Substitutions in a nanobody against a bacterial carrier domain-containing protein

The target was a bacterial carrier domain-containing protein.

Target sequence: MDSLDTKVKNIIAGILGVSVENINDDTAIGDLVEWDSLHHIHIIAAIEKEFGFRFTPDVMMDLEDVSDIVSATEERAGK

Starting nanobody, numbered sequentially like the target: EVQLVESGGGLVQAGGSLRLSCAASGFLLSLMMTDWYRQAPGKQRVVVASILKNGRTAYSNSVKGRFTISRDNAKNTVYLQMNSLKPEDTAVYYCAALVFSRYLGGYYVYWGQGTQVTVSS

Backbone model:
């Protein structure tokens, strides 16, 4: 059974095509060339699908690193 | 009226340089992530460089040290300076921006038309 943090990191790694060991809380858009505009859209959509909610546009603009994404997902998932 | 227009492509000999431009209208590149992609004949389109709104950059290994992405906010234009060009850099180069659409309720990537770069040996 995976924590929400673990699920989010696995989604990011899978979409970027990198090992999850390369994804830590500080990993941000632009730290990896694989984390480009197309993959960012796919990451956001996959999280919305997995956890059953939608980010608002203003929140999406503030999601820079893994910790931001985990926190925003925690606030919205299952509530 | 969102538009991205690439320019600066052409024919160049190996070892040469080109500077590509991507001019935007209808939105500000300073507020968006902007990427350069390339597509060689028969190959998938791949990212070669990105610049974030905070100015941070990333490069693919195949171009790191040879290509430089930059942004001129006053001209609303992103550039790709390509040095030490090789025949394998031959491709159509596209700029793309991550754009929010209020109509579609989300982000999607907006593409320019592409500009051909041909590097002869």
């Amino acid at each position: 059974m995976d924590s929400l943090d673990t699920k989010v990191k696995n989604i990011i790694a899978g979409i970027l095509g990198v090992s999850v060991e390369n994804i830590n809380d500080d990993t941000a858009i632009g730290d990896l060339v694989e984390w480009d505009s197309l993959h960012h859209i796919h990451i956001i959509a996959a999280i919305e699908k997995e956890f059953g909610f939608r980010f608002t546009p203003d929140v999406m603009m503030d999601l820079e690193d893994v910790s931001d994404i985990v926190s925003a997902t925690e606030e919205r998932a299952g509530k | 009226e969102v538009q991205l227009v690439e320019s600066g492509g052409g024919l160049v000999q190996a070892g040469g340089s080109l500077r590509l431009s991507c001019a935007a209208s209808g939105f500000l590149l300073s507020l968006m992530m902007t990427d350069w992609y390339r597509q060689a004949p028969g190959k998938q389109r791949v990212v070669v460089a990105s610049i974030l709104k905070n100015g941070r950059t990333a490069y693919s290994n195949s171009v790191k040290g040879r290509f430089t992405i930059s942004r001129d906010n006053a001209k609303n234009t992103v550039y790709l300076q390509m040095n030490s060009l090789k025949p394998e850099d031959t491709a159509v180069y596209y700029c793309a921006a991550l754009v929010f659409s209020r109509y579609l309720g989300g982000y999607y990537v907006y593409w320019g038309q592409g500009t051909q770069v041909t590097v002869s040996s």

None of these binders was made or tested, so every structure and binding effect is a prediction.

We begin with M33L+F100L. Once this mutant was adopted, the binder was predicted to hold the target more tightly, and it became the reference, the design to beat. In CDR1, Leu33 lay against the target's Ile29, Asp36 and Ser37, just as methionine had. In CDR3, Phe100 had rested on the target's Pro57, whereas Leu100 met Met60 and Met61, plausible partners for an aliphatic side chain. The binder's Leu98 and Tyr107 also picked up the target's His40. Neither substitution could be credited alone.

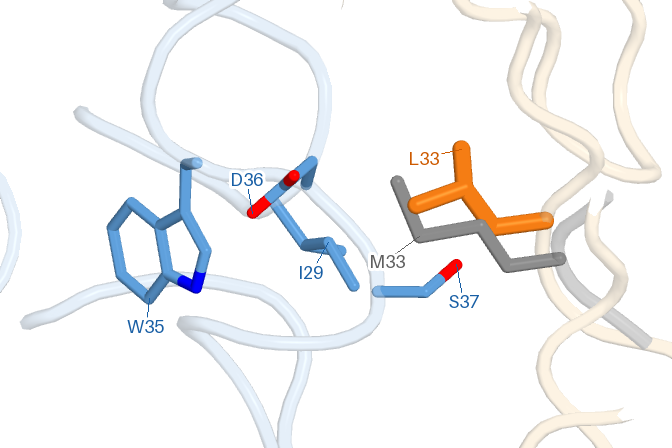
M33L, with the old side chain in gray, the new one in orange, and the target's Ile29, Trp35, Asp36 and Ser37 in blue. These views use one predicted model apiece and draw its polar contacts as dashes; some don't hold up in repeat predictions, and the text doesn't count them.

Adding L98D+Y108A was expected to make binding far weaker, and the reference stood. In CDR3, Leu98 had covered the target's Ser37, His40 and Ile41, while Tyr108 only grazed Ile41. The mutant could not be placed reliably on the target, but forcing a carboxylate against that partly hydrophobic helix was a likely cost.

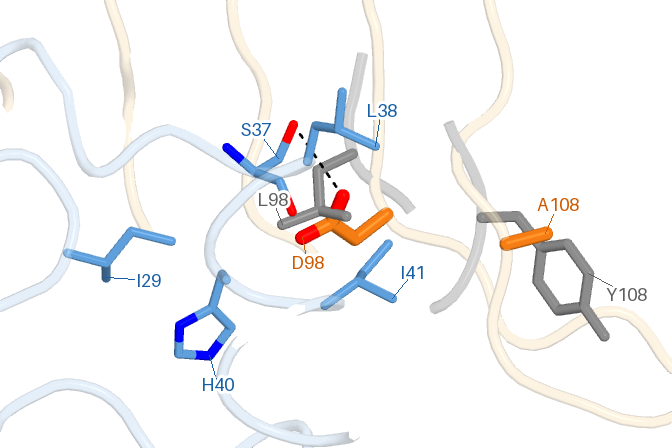
L98D+Y108A beside the target's Ser37, Leu38, His40 and Ile41.

Applied to the same reference, D35S was predicted to be highly detrimental and was dropped. Asp35 of CDR1 had formed hydrogen bonds with both the backbone and the side chain of the target's Ser37. Serine removed a negative charge close to the target's Asp36, yet no convincing complex remained. Presumably the shorter, neutral side chain could not sustain those bonds, which outweighed the repulsion.

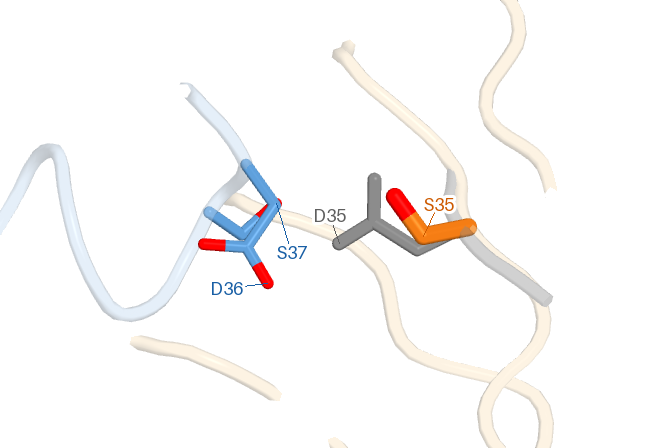
D35S beside the target's Asp36 and Ser37.

L33Y+Y107F+Y108A seemed to hurt predicted binding badly, leaving no dependable pose, and was set aside. Tyr107 of CDR3 had lain along the target's His40, Ile41, Ile44 and Met60, hydrogen bonding to His40 and the Met60 backbone. Phenylalanine lacked its hydroxyl, but tyrosine at binder position 33 might equally have crowded the target near Ile29. Y108A again removed a glancing contact.

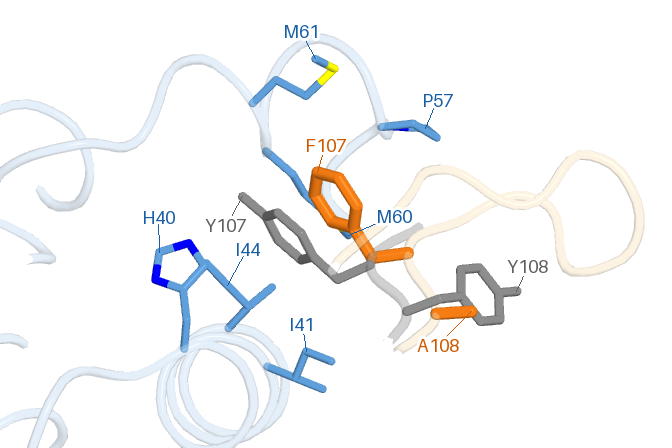
Y107F+Y108A with the target's His40, Ile41, Ile44 and Met60.

With L52I+L98Y+R102K in place, the modelled binder held far more loosely, so the reference was kept. Leu52 of CDR2 had touched the target's Ile29 and Gly30, and Arg102 of CDR3 had formed a salt bridge with its Asp58. Both replacements were conservative, which cast suspicion on the bulky Tyr98, facing the target's His40 and Ile41. Without a trustworthy pose, that remained an inference.

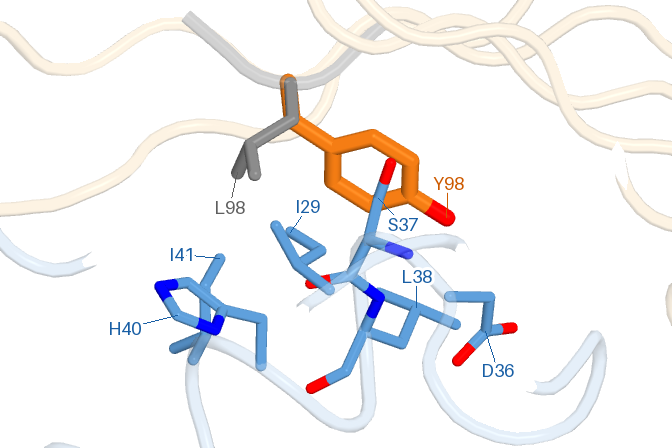
L98Y laid onto the reference pose, near the target's Ser37, His40 and Ile41.

Adding R56N+T57F+Y107S was expected to weaken binding greatly, and it too was discarded. In CDR2, Arg56 had paired with the target's Asp31, and Thr57 had brushed Gly30. Asparagine gave up the charge for that pairing, while Ser107 gave up the ring spanning the target's His40 to Met60. Either loss might explain why no clear binding mode emerged.

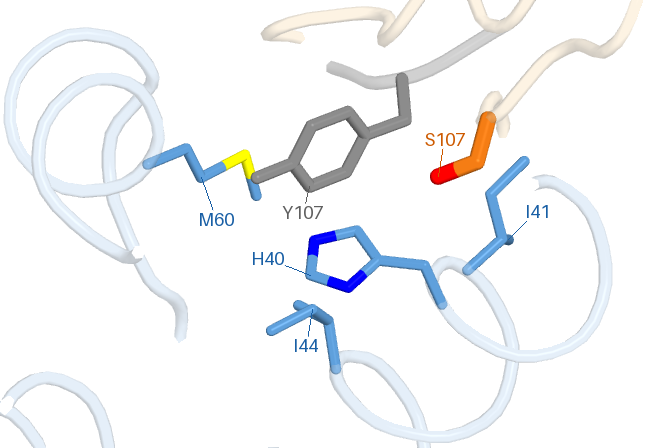
Y107S laid onto the reference pose, near the target's His40, Ile41, Ile44 and Met60.

Applied next, M32L+L52S+Y107W was predicted to be beneficial and became the reference. In CDR1, Met32 had lacked a steady partner, but Leu32 reached the target's Ile29. Ser52 largely let go of that residue and Gly30. Trp107 lay on the target's Met60 and Met61 without tyrosine's hydrogen bonds, suggesting that a broad aromatic surface could do without them. The binder's Asn54 also gained a hydrogen bond to the target's Glu64. The separate contributions were unresolved.

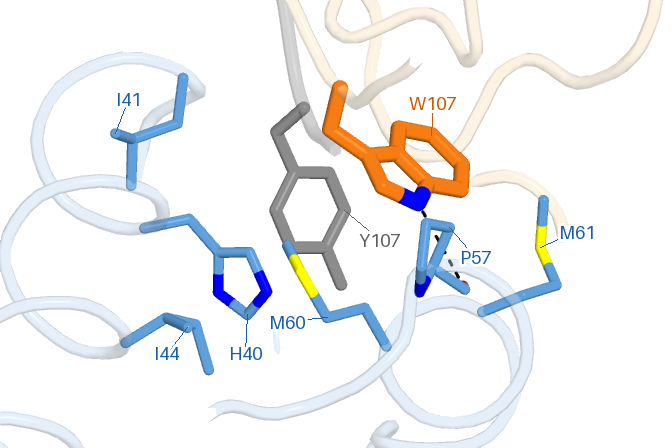
Y107W among the target's His40, Ile41, Pro57, Met60 and Met61.

L28I+N54S+V99K seemed not to matter for predicted binding and was not kept. Binder positions 28 and 99 had no lasting target contact before or after. In CDR2, Ser54 packed less against the target's Glu64 than asparagine had but preserved the hydrogen bond, which apparently sufficed.

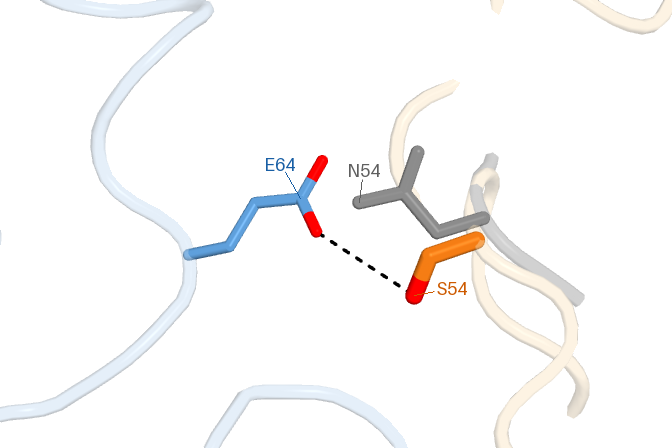
N54S beside the target's Glu64.

Once L31I was adopted, the binder was computed to bind more tightly, giving a new reference. Neither side chain at this CDR1 position touched the target steadily, so direct contacts did not explain the gain. Its neighbour Leu32 shifted from the target's Ile29 to Met61, perhaps because the branching of isoleucine adjusted the loop.

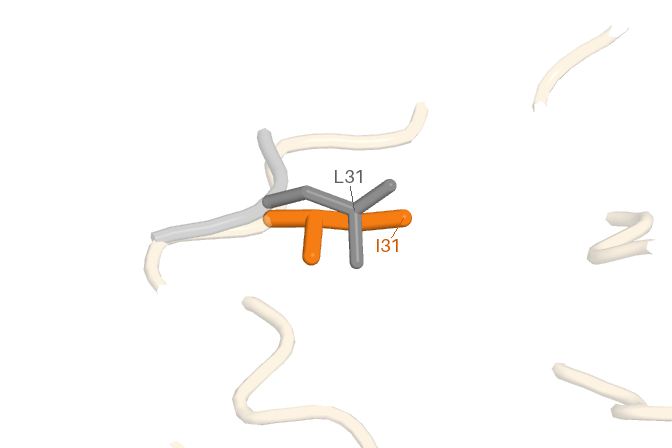
L31I, with no target residue close enough to be drawn.

Adding L33M was expected to make binding no different, and leucine stayed. Methionine kept the contacts with the target's Ile29, Asp36 and Ser37, although a backbone hydrogen bond to Ser37 disappeared. This site appeared to accept either medium-sized hydrophobic residue.

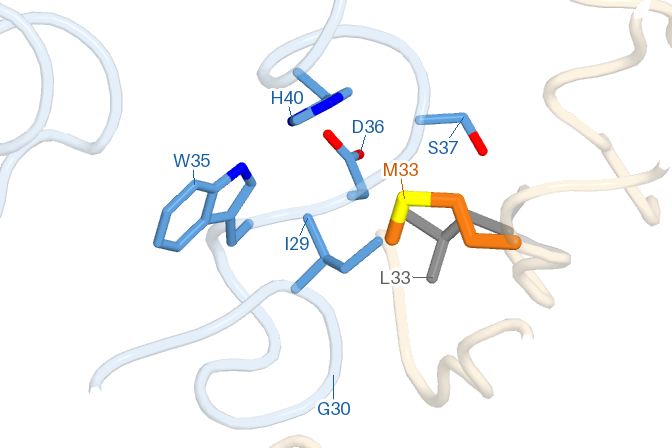
L33M beside the target's Ile29, Asp36 and Ser37.

Applied to this reference, I31F+N54S+T57I was predicted to be detrimental and was rejected. The binder's Phe31 still had no steady partner, Ser54 kept the bond to the target's Glu64, and Ile57 skimmed Gly30 as threonine had. The contacts offered little explanation, though an aromatic ring at position 31 may have disturbed CDR1.

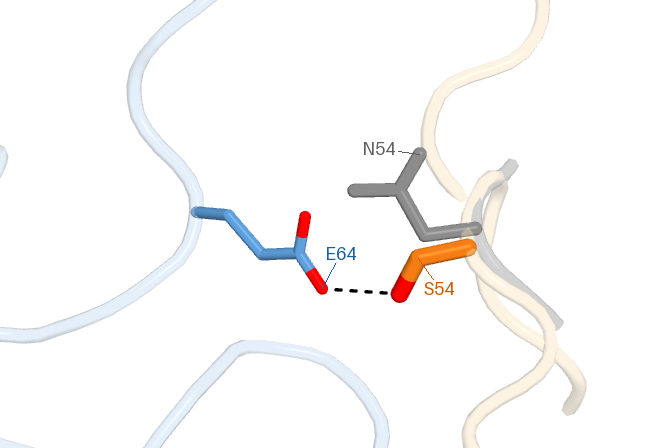
N54S with the target's Glu64.

L33Y+R56K+G105Y seemed to hurt predicted binding severely and was left behind. Tyr33 added hydrogen bonds to the target backbone at Gly30 and Trp35, and Tyr105 of CDR3 settled on the target's Pro57, which glycine had hardly reached. Lys56, however, retained the salt bridge to the target's Asp31 while losing arginine's bridge to Glu64 and contact with Ala28. The binder's Leu32 and Lys53 also left the target's Met61. The new contacts apparently could not repay those losses or the cost of accommodating a ring.

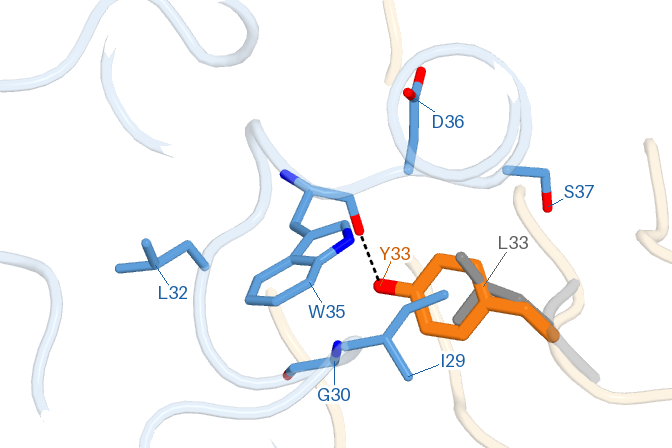
L33Y among the target's Ile29, Gly30, Trp35, Asp36 and Ser37.

With L33M+V99A in place, the modelled binder bound about as before, and the reference was unchanged. Met33 again occupied leucine's site on the target's Ile29, Asp36 and Ser37. Position 99 in CDR3 made no steady contact, consistent with its tolerating both alanine and lysine.

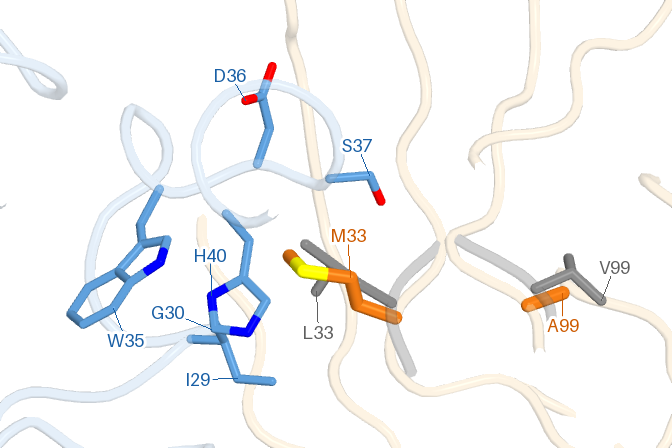
L33M+V99A with the target's Ile29, Asp36, Ser37 and His40.

Adding R56Q+L98S was expected to make binding much weaker, so neither was retained. Gln56 touched only the target's Gly30, losing the salt bridges to Asp31 and Glu64. Ser98 made a backbone hydrogen bond to the target's Ser37 but no longer covered His40 and Ile41. Lost charge pairing and lost hydrophobic burial were both plausible causes.

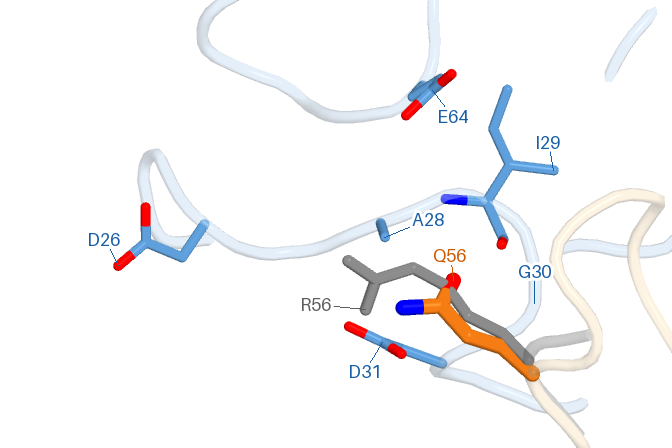
R56Q near the target's Ala28, Gly30, Asp31 and Glu64.

Applied to the reference, N54S+T57I+Y108I was predicted to be beneficial, and this mutant took its place. Ser54 held the target's Glu64, while Ile57 now formed a backbone-to-backbone hydrogen bond with Gly30. The binder's Leu32 gained the target's Ile29, His40 and Glu64, although Arg56 lost its bridge to Glu64. N54S+T57I had fared worse alongside I31F, implicating Phe31 there, Ile108 here, or both. Neither steadily touched the target, so their influence was probably indirect.

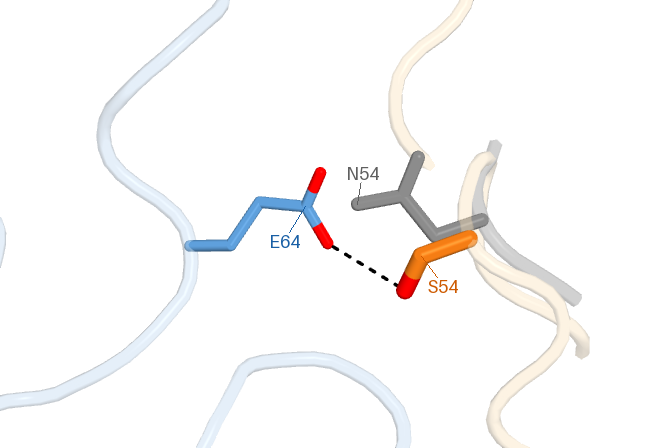
N54S facing the target's Glu64.

I57L+Y59K+L98F seemed to hurt predicted binding greatly, gave no reliable complex, and was dropped. In CDR2, Ile57 had bonded to the target's Gly30 through its backbone, and Tyr59 had only grazed the target's Val33. Phe98 placed a ring where leucine had fitted against the target's Ser37, His40 and Ile41. Every mutant replacing Leu98 fared far worse, suggesting a need for its shape as well as its hydrophobicity, though it was never changed alone.

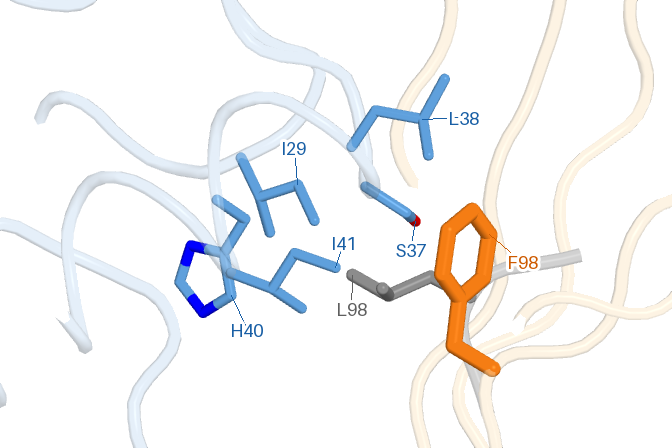
L98F beside the target's Ser37, Leu38, His40 and Ile41.

The best design therefore carried L31I+M32L+M33L+L52S+N54S+T57I+F100L+Y107W+Y108I. It was predicted to bind far better than the starting nanobody, with a confidently modelled interface.

Final sequence: EVQLVESGGGLVQAGGSLRLSCAASGFLLSILLTDWYRQAPGKQRVVVASISKSGRIAYSNSVKGRFTISRDNAKNTVYLQMNSLKPEDTAVYYCAALVLSRYLGGWIVYWGQGTQVTVSS

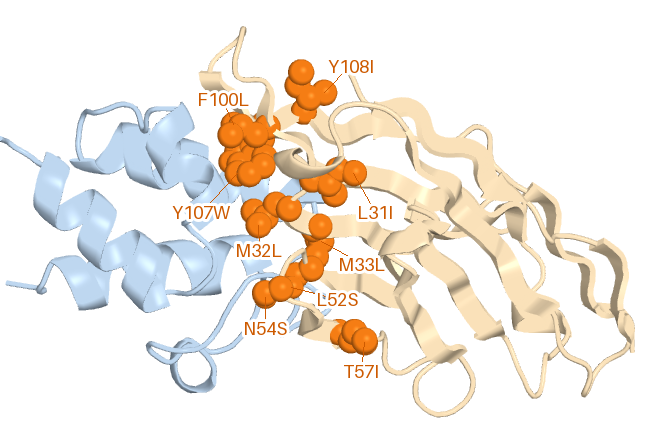
The final complex, with the target in pale blue, the binder in pale orange, and side chains differing from the start as orange spheres.

So what did this target want? The predictions favored hydrophobic cover for its helices: binder Leu98 against His40 and Ile41, and Leu100 and a large aromatic at 107 against Met60 and Met61. Around the target's Ile29, they favored binder Leu32 and either leucine or methionine at 33. Isoleucine at binder position 31 helped without steady contact.

Among polar residues, they favored binder Asp35 for the target's Ser37, Arg56 for its Asp31, and a small hydrogen-bonding residue at 54 for its Glu64. The binder's Tyr37, Val47, Val109 and Trp111 also met the target around Asp36 to Leu38, but were never varied.

The clearest substitution to avoid was D35S. With less certainty, because the substitutions came in groups, the predictions also disfavored replacing the binder's Leu98 or Arg56, putting tyrosine at 33, and shrinking residue 107.